Side chain and backbone contacts in a nanobody designed against DsrE

An aspartate near the end of a helix lay at the centre of the site examined here, on the archaeal sulfur reduction protein DsrE. Other acidic residues lay along the same helix, beside a patch of leucines and two glycine-containing loops. All structures and effects described below were predicted by computation, and none was checked by experiment.

Target sequence: METTILIYATHGTYGRDDDSYGTMLMANAALAKGVPTTLLLVDDGVAMAVAGQDTSRLGLPNNLDEITDFLDLGGRLCILRGSLEERGIRKDELVEGAEVVDTGDVVDLIEGHRITLTF

Starting nanobody: EVQLVESGGGLVEAGGSLRLSCVASGLTFSNYALAWFRQVPGQEREFVSHIGRRRSRAYYADSVKGRFTISRDNAKNAMYLQMNELKPDDTAVYYCAAVRPGYGGPVRPNFYDFWGQGTQVTVSS

The two are predicted to dock like this:
Amino acid sequence: METTILIYATHGTYGRDDDSYGTMLMANAALAKGVPTTLLLVDDGVAMAVAGQDTSRLGLPNNLDEITDFLDLGGRLCILRGSLEERGIRKDELVEGAEVVDTGDVVDLIEGHRITLTF
Amino acid sequence: EVQLVESGGGLVEAGGSLRLSCVASGLTFSNYALAWFRQVPGQEREFVSHIGRRRSRAYYADSVKGRFTISRDNAKNAMYLQMNELKPDDTAVYYCAAVRPGYGGPVRPNFYDFWGQGTQVTVSS
């Protein structure tokens, strides 16, 4: 059975917490080695997919650069609808290529991947 | 009509360098993720390198890391592969490839929608 990775990401980006940056470096390395990878953003993790992020005043790597690499490498980007609604984020505020999914889809994603990693 | 045209191949001694170019017509490279593949007769096309649309971060097969550098020049609608410290094992036909981002895997040839005709690189010992 082919190794496939689901990344279940719950943390936002920037500030003192670099989990999202490290997560994306690993995800992109997996894709570059031929491992199909899905990034599922839940809770605060949905912030990773918001378009128009600008870190020039923060001095930090821009998460959108990593997300764009992920999509360019053929990664699948899924965003939980409930988490967007809880935060007042509209689908048209997300990066192009983001797929909005519901709770039933999340279960299907977990069952459909050989490895699930939570961040 | 979409065309990707590779150039810069040739015969070179081991340890030498070559720079491959790929120029596109009929599509705008800035909208595409780009890659180099290579093929030895009787073998499947092998992934060499990948570069995304907007970032300069590039990805390489383990066999070429540190020796090859992929780049793109969107203003010239071109992609390049600088190959240093060439080895006889690098002998192959090199292909330029392009895809609009979608679900798949960048190391697989069927991920890419457009291909060049290839340029031969031969490294003599």
């Amino acid at each position: 059975m082919e190794t496939t990775i689901l990344i279940y990401a719950t943390h936002g980006t920037y500030g003192r917490d670099d989990d999202s940056y490290g997560t994306m470096l690993m995800a992109n390395a997996a894709l570059a080695k031929g491992v199909p990878t899905t990034l599922l953003l839940v809770d605060d993790g949905v912030a990773m997919a918001v378009a128009g992020q600008d870190t020039s005043r923060l001095g930090l790597p821009n998460n959108l650069d990593e997300i764009t690499d992920f999509l360019d490498l053929g990664g699948r980007l899924c965003i939980l609808r409930g988490s967007l609604e809880e935060r007042g984020i509209r689908k048209d505020e997300l990066v192009e290529g983001a797929e909005v999914v519901d709770t039933g889809d999340v279960v299907d994603l977990i069952e459909g991947h050989r490895i699930t990693l939570t961040f | 009509e979409v065309q990707l045209v590779e150039s810069g191949g040739g015969l070179v001694e081991a340890g030498g360098s070559l720079r491959l170019s790929c120029v596109a017509s009929g599509l705008t490279f800035s909208n595409y993720a780009l890659a180099w593949f290579r093929q030895v007769p009787g073998q499947e096309r092998e992934f060499v390198s990948h570069i995304g649309r907007r970032r300069s971060r590039a990805y390489y097969a383990d066999s070429v890391k540190g020796r090859f550098t992929i780049s793109r020049d969107n203003a010239k609608n071109a992609m390049y592969l600088q190959m240093n410290e060439l080895k006889p094992d690098d002998t192959a036909v090199y292909y330029c490839a392009a895809v609009r981002p979608g679900y798949g895997g960048p190391v697989r040839p069927n991920f890419y929608d457009f291909w060049g005709q290839g340029t031969q690189v031969t490294v003599s010992s």

Residues were numbered sequentially along each chain, without an antibody numbering scheme. The central aspartate was target D72, and every replacement was made in the nanobody.

The first design combined G52T, R53E and G102S. In CDR2, G52 had grazed target D72 and R53 had formed a salt bridge with it, while G102 in CDR3 had lightly touched target L71 and G74. Affinity was expected to remain about the same, and the starting design was kept. T52 packed against D72 and L73, but E53 put a like charge near D72. Nanobody R54 took over the salt bridge, which may have offset the charge reversal.

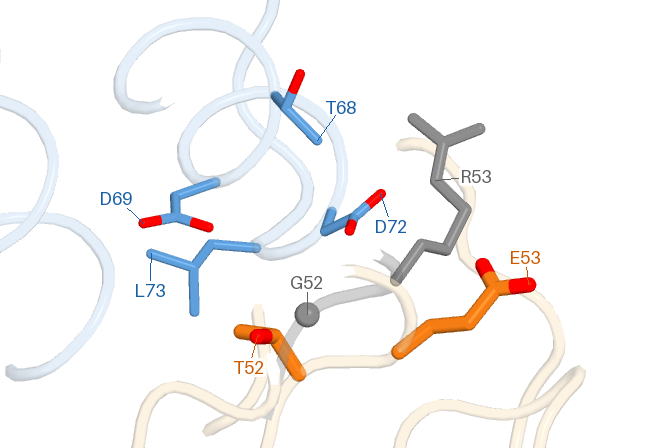
R53E and G52T near target T68, D69, D72 and L73, with old side chains in gray, new ones in orange and target residues in blue. Here and below, any dashes link polar atoms that lie close in one sampled model; the text goes by what most predictions agree on, which may be fewer bonds.

G52F, R57S and Y59A were then tried together. Beside the small G52, R57 had contacted target Y21, L25 and E66, and Y59 had rested on N28, A32 and L73. The combination was expected to reduce affinity, and it yielded no reliable binding geometry. Either added bulk or the loss of two long contacting side chains could have been responsible.

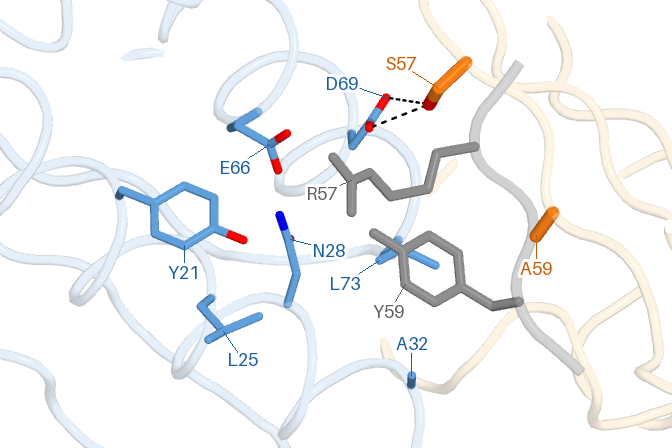
R57S and Y59A with target Y21, L25, N28, A32, E66, D69 and L73.

A33N replaced a CDR1 alanine that had packed against target D72. This was expected to enhance affinity, and it became the best design so far. N33 kept the packing and added a hydrogen bond to the D72 backbone, a plausible source of the gain, since backbone carbonyls near a helix end are often free to accept one. The salt bridge to D72 also passed from nanobody R53 to R54.

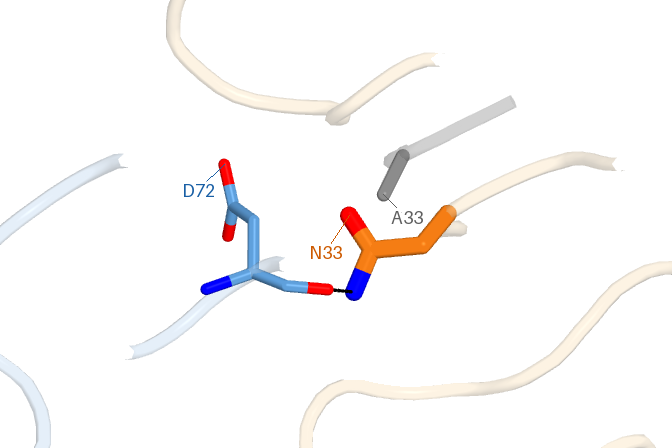
A33N beside target D72.

In CDR3, Y103E exchanged a ring lying against target R76 for a carboxylate. A large reduction in affinity was expected, and the complex could not be modelled with confidence. Although glutamate could in principle pair with arginine, the broad aromatic surface apparently mattered more.

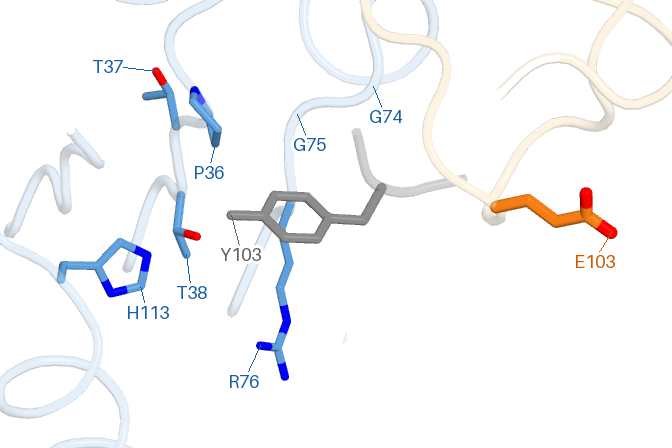
Y103E, overlaid on the earlier design's pose, near target P36, G74, G75 and R76.

R108G removed a side chain that had formed a salt bridge with target E2, hydrogen-bonded to the G34 backbone and packed on P36. It was expected to reduce affinity sharply. No dependable arrangement emerged, probably because glycine could supply none of these interactions.

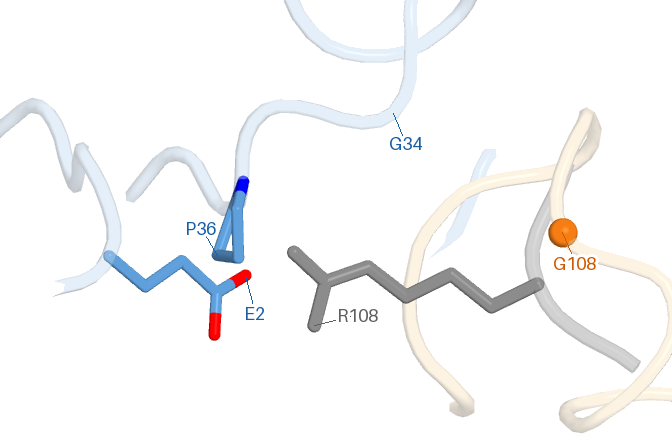
R108G with target E2, G34 and P36.

R53Y altered an arginine that now paired with target E96 and bonded through its backbone to D72. Here the expected affinity fell steeply, leaving the binding mode uncertain. Lost charge was an incomplete explanation, since glutamate had been tolerated here in an earlier combination; the rigid ring may have fitted poorly.

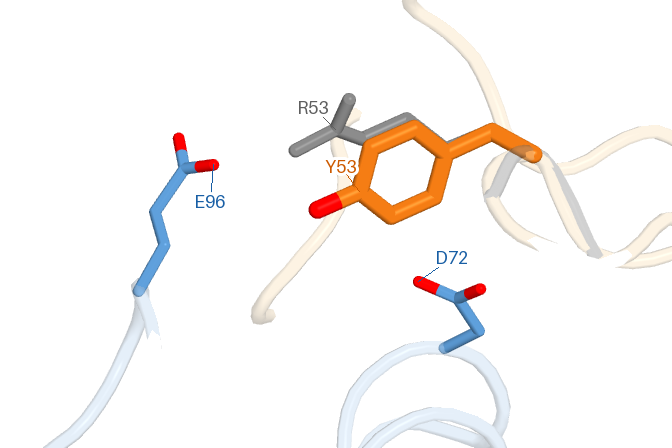
R53Y, overlaid on the earlier design's pose, with target D72 and E96.

G105T gave a side chain to a CDR3 position that had only brushed target L73. The replacement was expected to enhance affinity and joined A33N in the best design so far. T105 packed against target G34, V35 and P36, while nanobody R108 gave up its P36 contact. The short, branched threonine seemed to fill space that glycine had left along this loop.

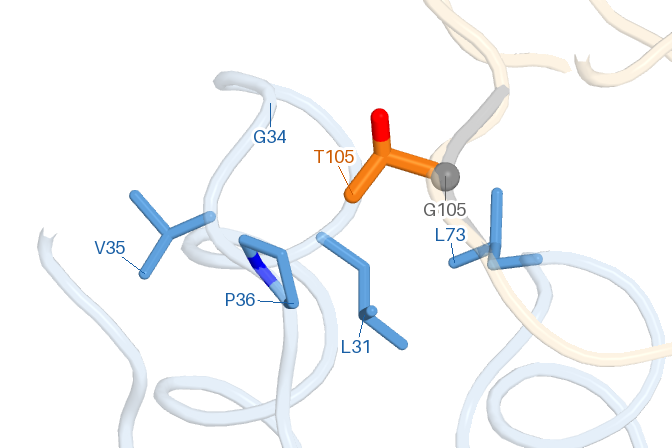
G105T among target L31, G34, V35, P36 and L73.

The next design carried R57T, Y59F and T105S. R57 had by now paired with target D69, Y59 had packed on A32 and L73, and T105 had lain along the G34 to P36 loop. Together they were expected to reduce affinity greatly. The nanobody shifted, with T57 touching D69 and L73, F59 touching A32 and K33, and S105 making no lasting contact. The lost salt bridge and loop packing were both possible causes.

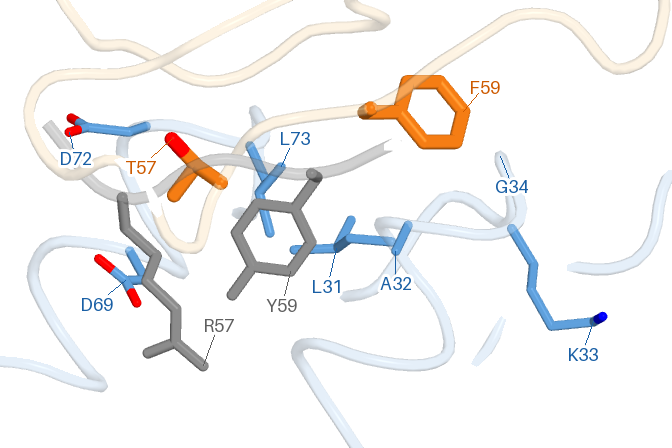
Y59F and R57T near target A32, K33, D69 and L73.

V107G removed a valine that had only skimmed target A32, K33 and G34. Affinity was expected to drop considerably, and no trustworthy complex was obtained. Such faint contacts did not explain the loss, although valine may have helped to hold CDR3 in shape.

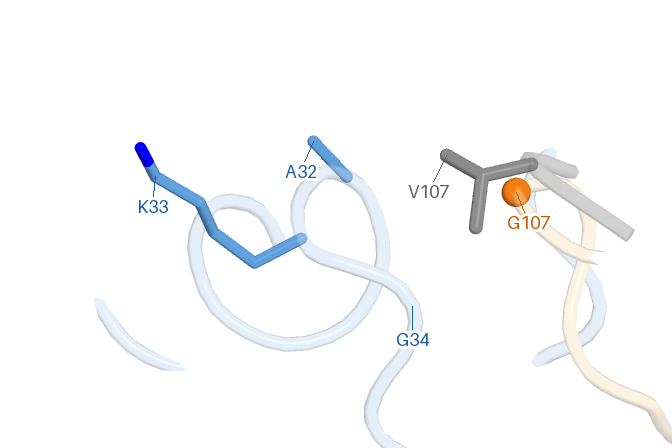
V107G beside target A32, K33 and G34.

G52Y, G104H and P106F introduced three rings. G52 had sat close to target D72, G104 had shared a backbone hydrogen bond with G74, and P106 had packed on L31 and L73. This design was expected to have much lower affinity and lacked a well-defined pose. Crowding was a likely reason, but no single replacement could be blamed.

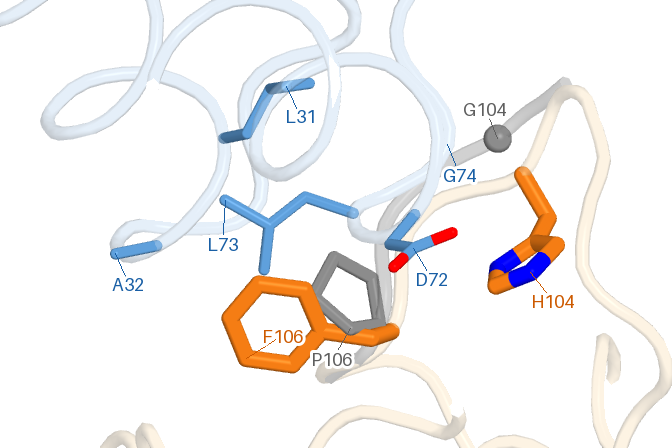
P106F and G104H with target L31, A32, D72, L73 and G74.

N33Q, R55F and Y59I followed. N33 had bonded to the backbone of target D72, R55 had formed salt bridges with D65 and D69, and Y59 had covered A32 and L73. The expected reduction in affinity was large, and the placement of the nanobody was unresolved. Phenylalanine could not pair with the acidic helix, though the other two replacements may also have contributed.

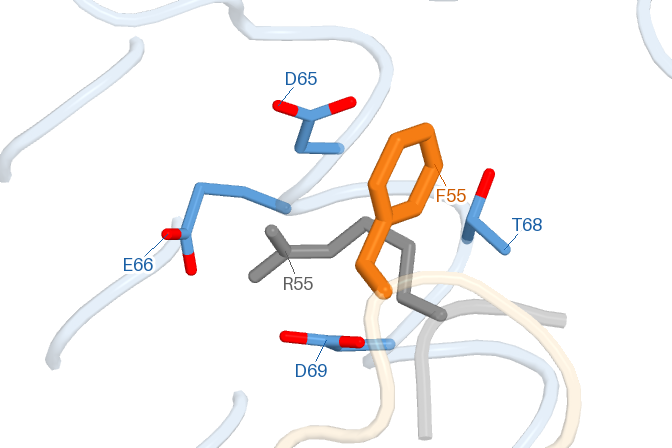
R55F facing target D65, E66, T68 and D69.

Another design combined N31S, P106A and V107G. Nanobody N31 had made no stable contact, P106 had rested on target L31 and L73, and V107 had lightly met A32, K33 and G34. The set was expected to enhance affinity, and all three were carried into the best design so far. S31 remained without stable contacts, but A106 and G107 formed backbone-to-backbone hydrogen bonds with target L73 and L31, respectively. Nanobody F47 also reached A32, and Y59 gained contacts with N28 and D69. Unlike proline, alanine has a backbone NH to donate, and its presence may have let the loop settle in a way that V107G alone had not allowed. The separate effects of P106A and N31S were not established.

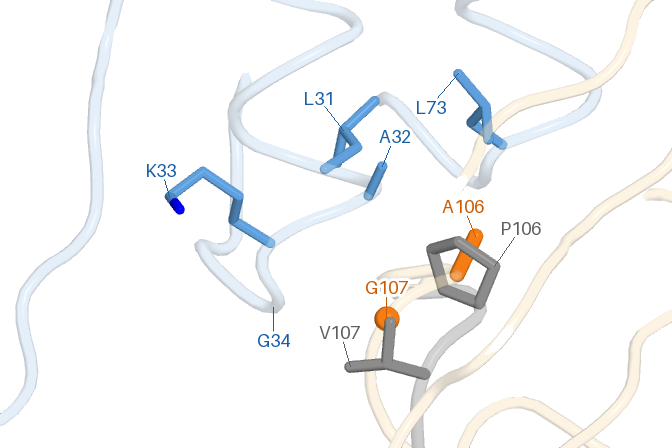
P106A and V107G with target L31, A32, K33, G34 and L73.

T105N replaced the threonine now nestled against target L31, G34, V35 and P36. It was expected to reduce affinity. N105 retained the first three contacts but lost P36, suggesting that a polar amide suited this largely nonpolar surface less well than threonine with its methyl group.

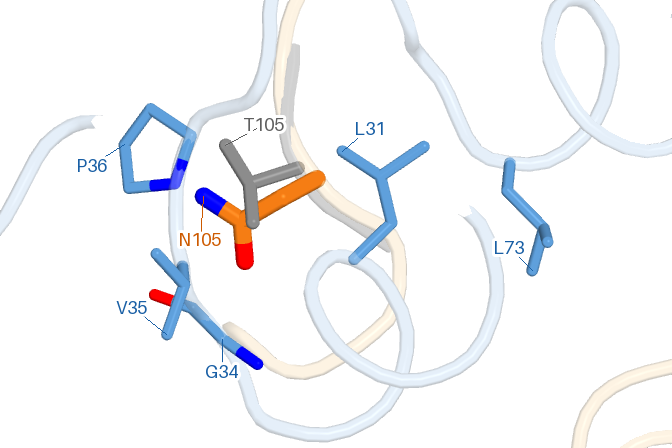
T105N among target L31, G34, V35, P36 and L73.

G104L added a side chain where the nanobody backbone had bonded to target G74. A marked loss of affinity was expected. That bond survived, and only a hydrogen bond from nanobody R55 to target D65 disappeared, so the contacts explained little. The loop may have needed a conformation accessible mainly to glycine.

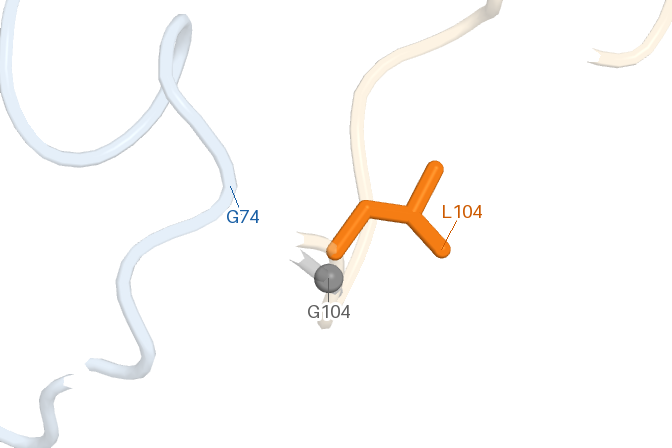
G104L beside target G74.

R108I placed a branched hydrocarbon where arginine had engaged target E2, G34 and P36. This was expected to reduce affinity severely, and no convincing complex was found. Since glycine had fared similarly, the position probably required the reach and charge of arginine, for which nonpolar bulk was no substitute.

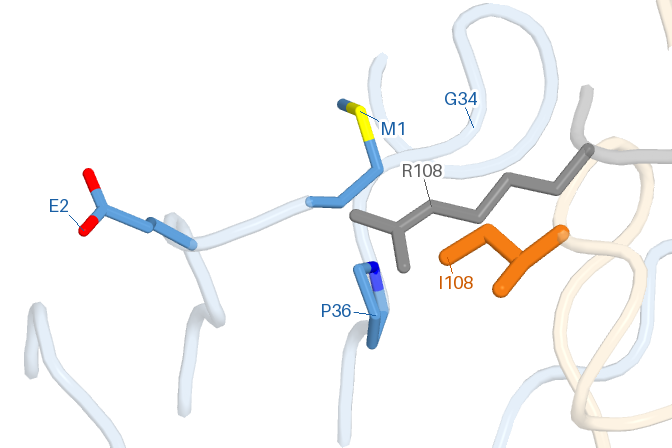
R108I with target M1, E2, G34 and P36.

P101G, T105F and G107V were made together. P101 had no persistent contact, T105 had packed on target L31 and the G34 to P36 loop, and G107 had bonded to the L31 backbone. The expected affinity was far lower. G101 gained no contact, F105 touched only L31 and P36, and V107 packed on A32 without the backbone bond. Nanobody N33 also lost its hydrogen bond to D72, suggesting that the disturbance spread beyond CDR3.

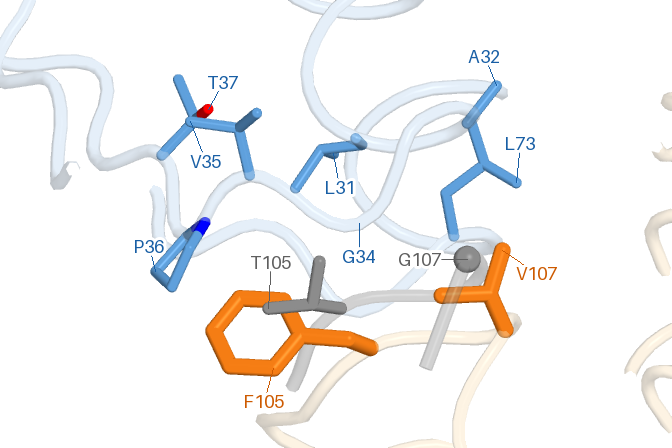
T105F and G107V near target L31, A32, G34, V35 and P36.

G107V was also examined alone, replacing the glycine bonded to target L31. It was expected to reduce affinity, though less than the triple replacement had. V107 touched target A32, while the L31 bond and the packing of nanobody F47 on A32 were lost. Glycine therefore contributed in this background, probably by letting the backbone approach closely.

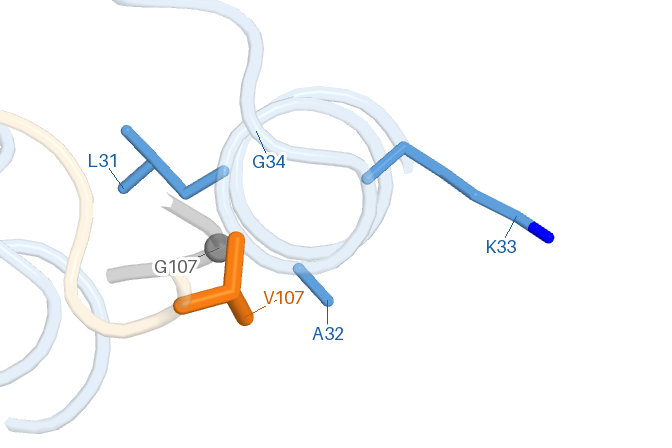
G107V beside target L31, A32, K33 and G34.

The best design overall carried N31S, A33N, G105T, P106A and V107G. Its interface was modelled with confidence, and its affinity was expected to be much higher than that of the starting nanobody.

Final nanobody: EVQLVESGGGLVEAGGSLRLSCVASGLTFSSYNLAWFRQVPGQEREFVSHIGRRRSRAYYADSVKGRFTISRDNAKNAMYLQMNELKPDDTAVYYCAAVRPGYGTAGRPNFYDFWGQGTQVTVSS

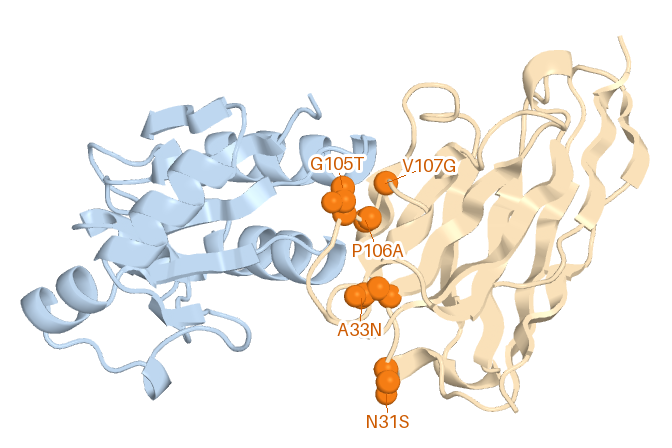
The final complex, with the target in pale blue, the nanobody in pale orange and side chains differing from the start as orange spheres.

Overall, the predictions favored a binder that met the acidic helix with positive charge and the adjacent backbone with hydrogen bonds. Nanobody R54, R55 and R57 paired with target D65, E66, D69 and D72, while N33 and H50 bonded to the D72 backbone and Y59 spanned N28, A32, D69 and L73. In CDR3, the preferred side chains were tyrosine at 103 against target R76, a compact threonine at 105 against the G34 to P36 loop, and arginine at 108 reaching E2. Small residues at 104, 106 and 107 bonded to the backbone of target G74, L73 and L31, although glycine at 107 was favored only alongside A106 and S31. The predictions argued against bulk in this stretch of CDR3, against a ring at 53, and against giving up Y103 or R108.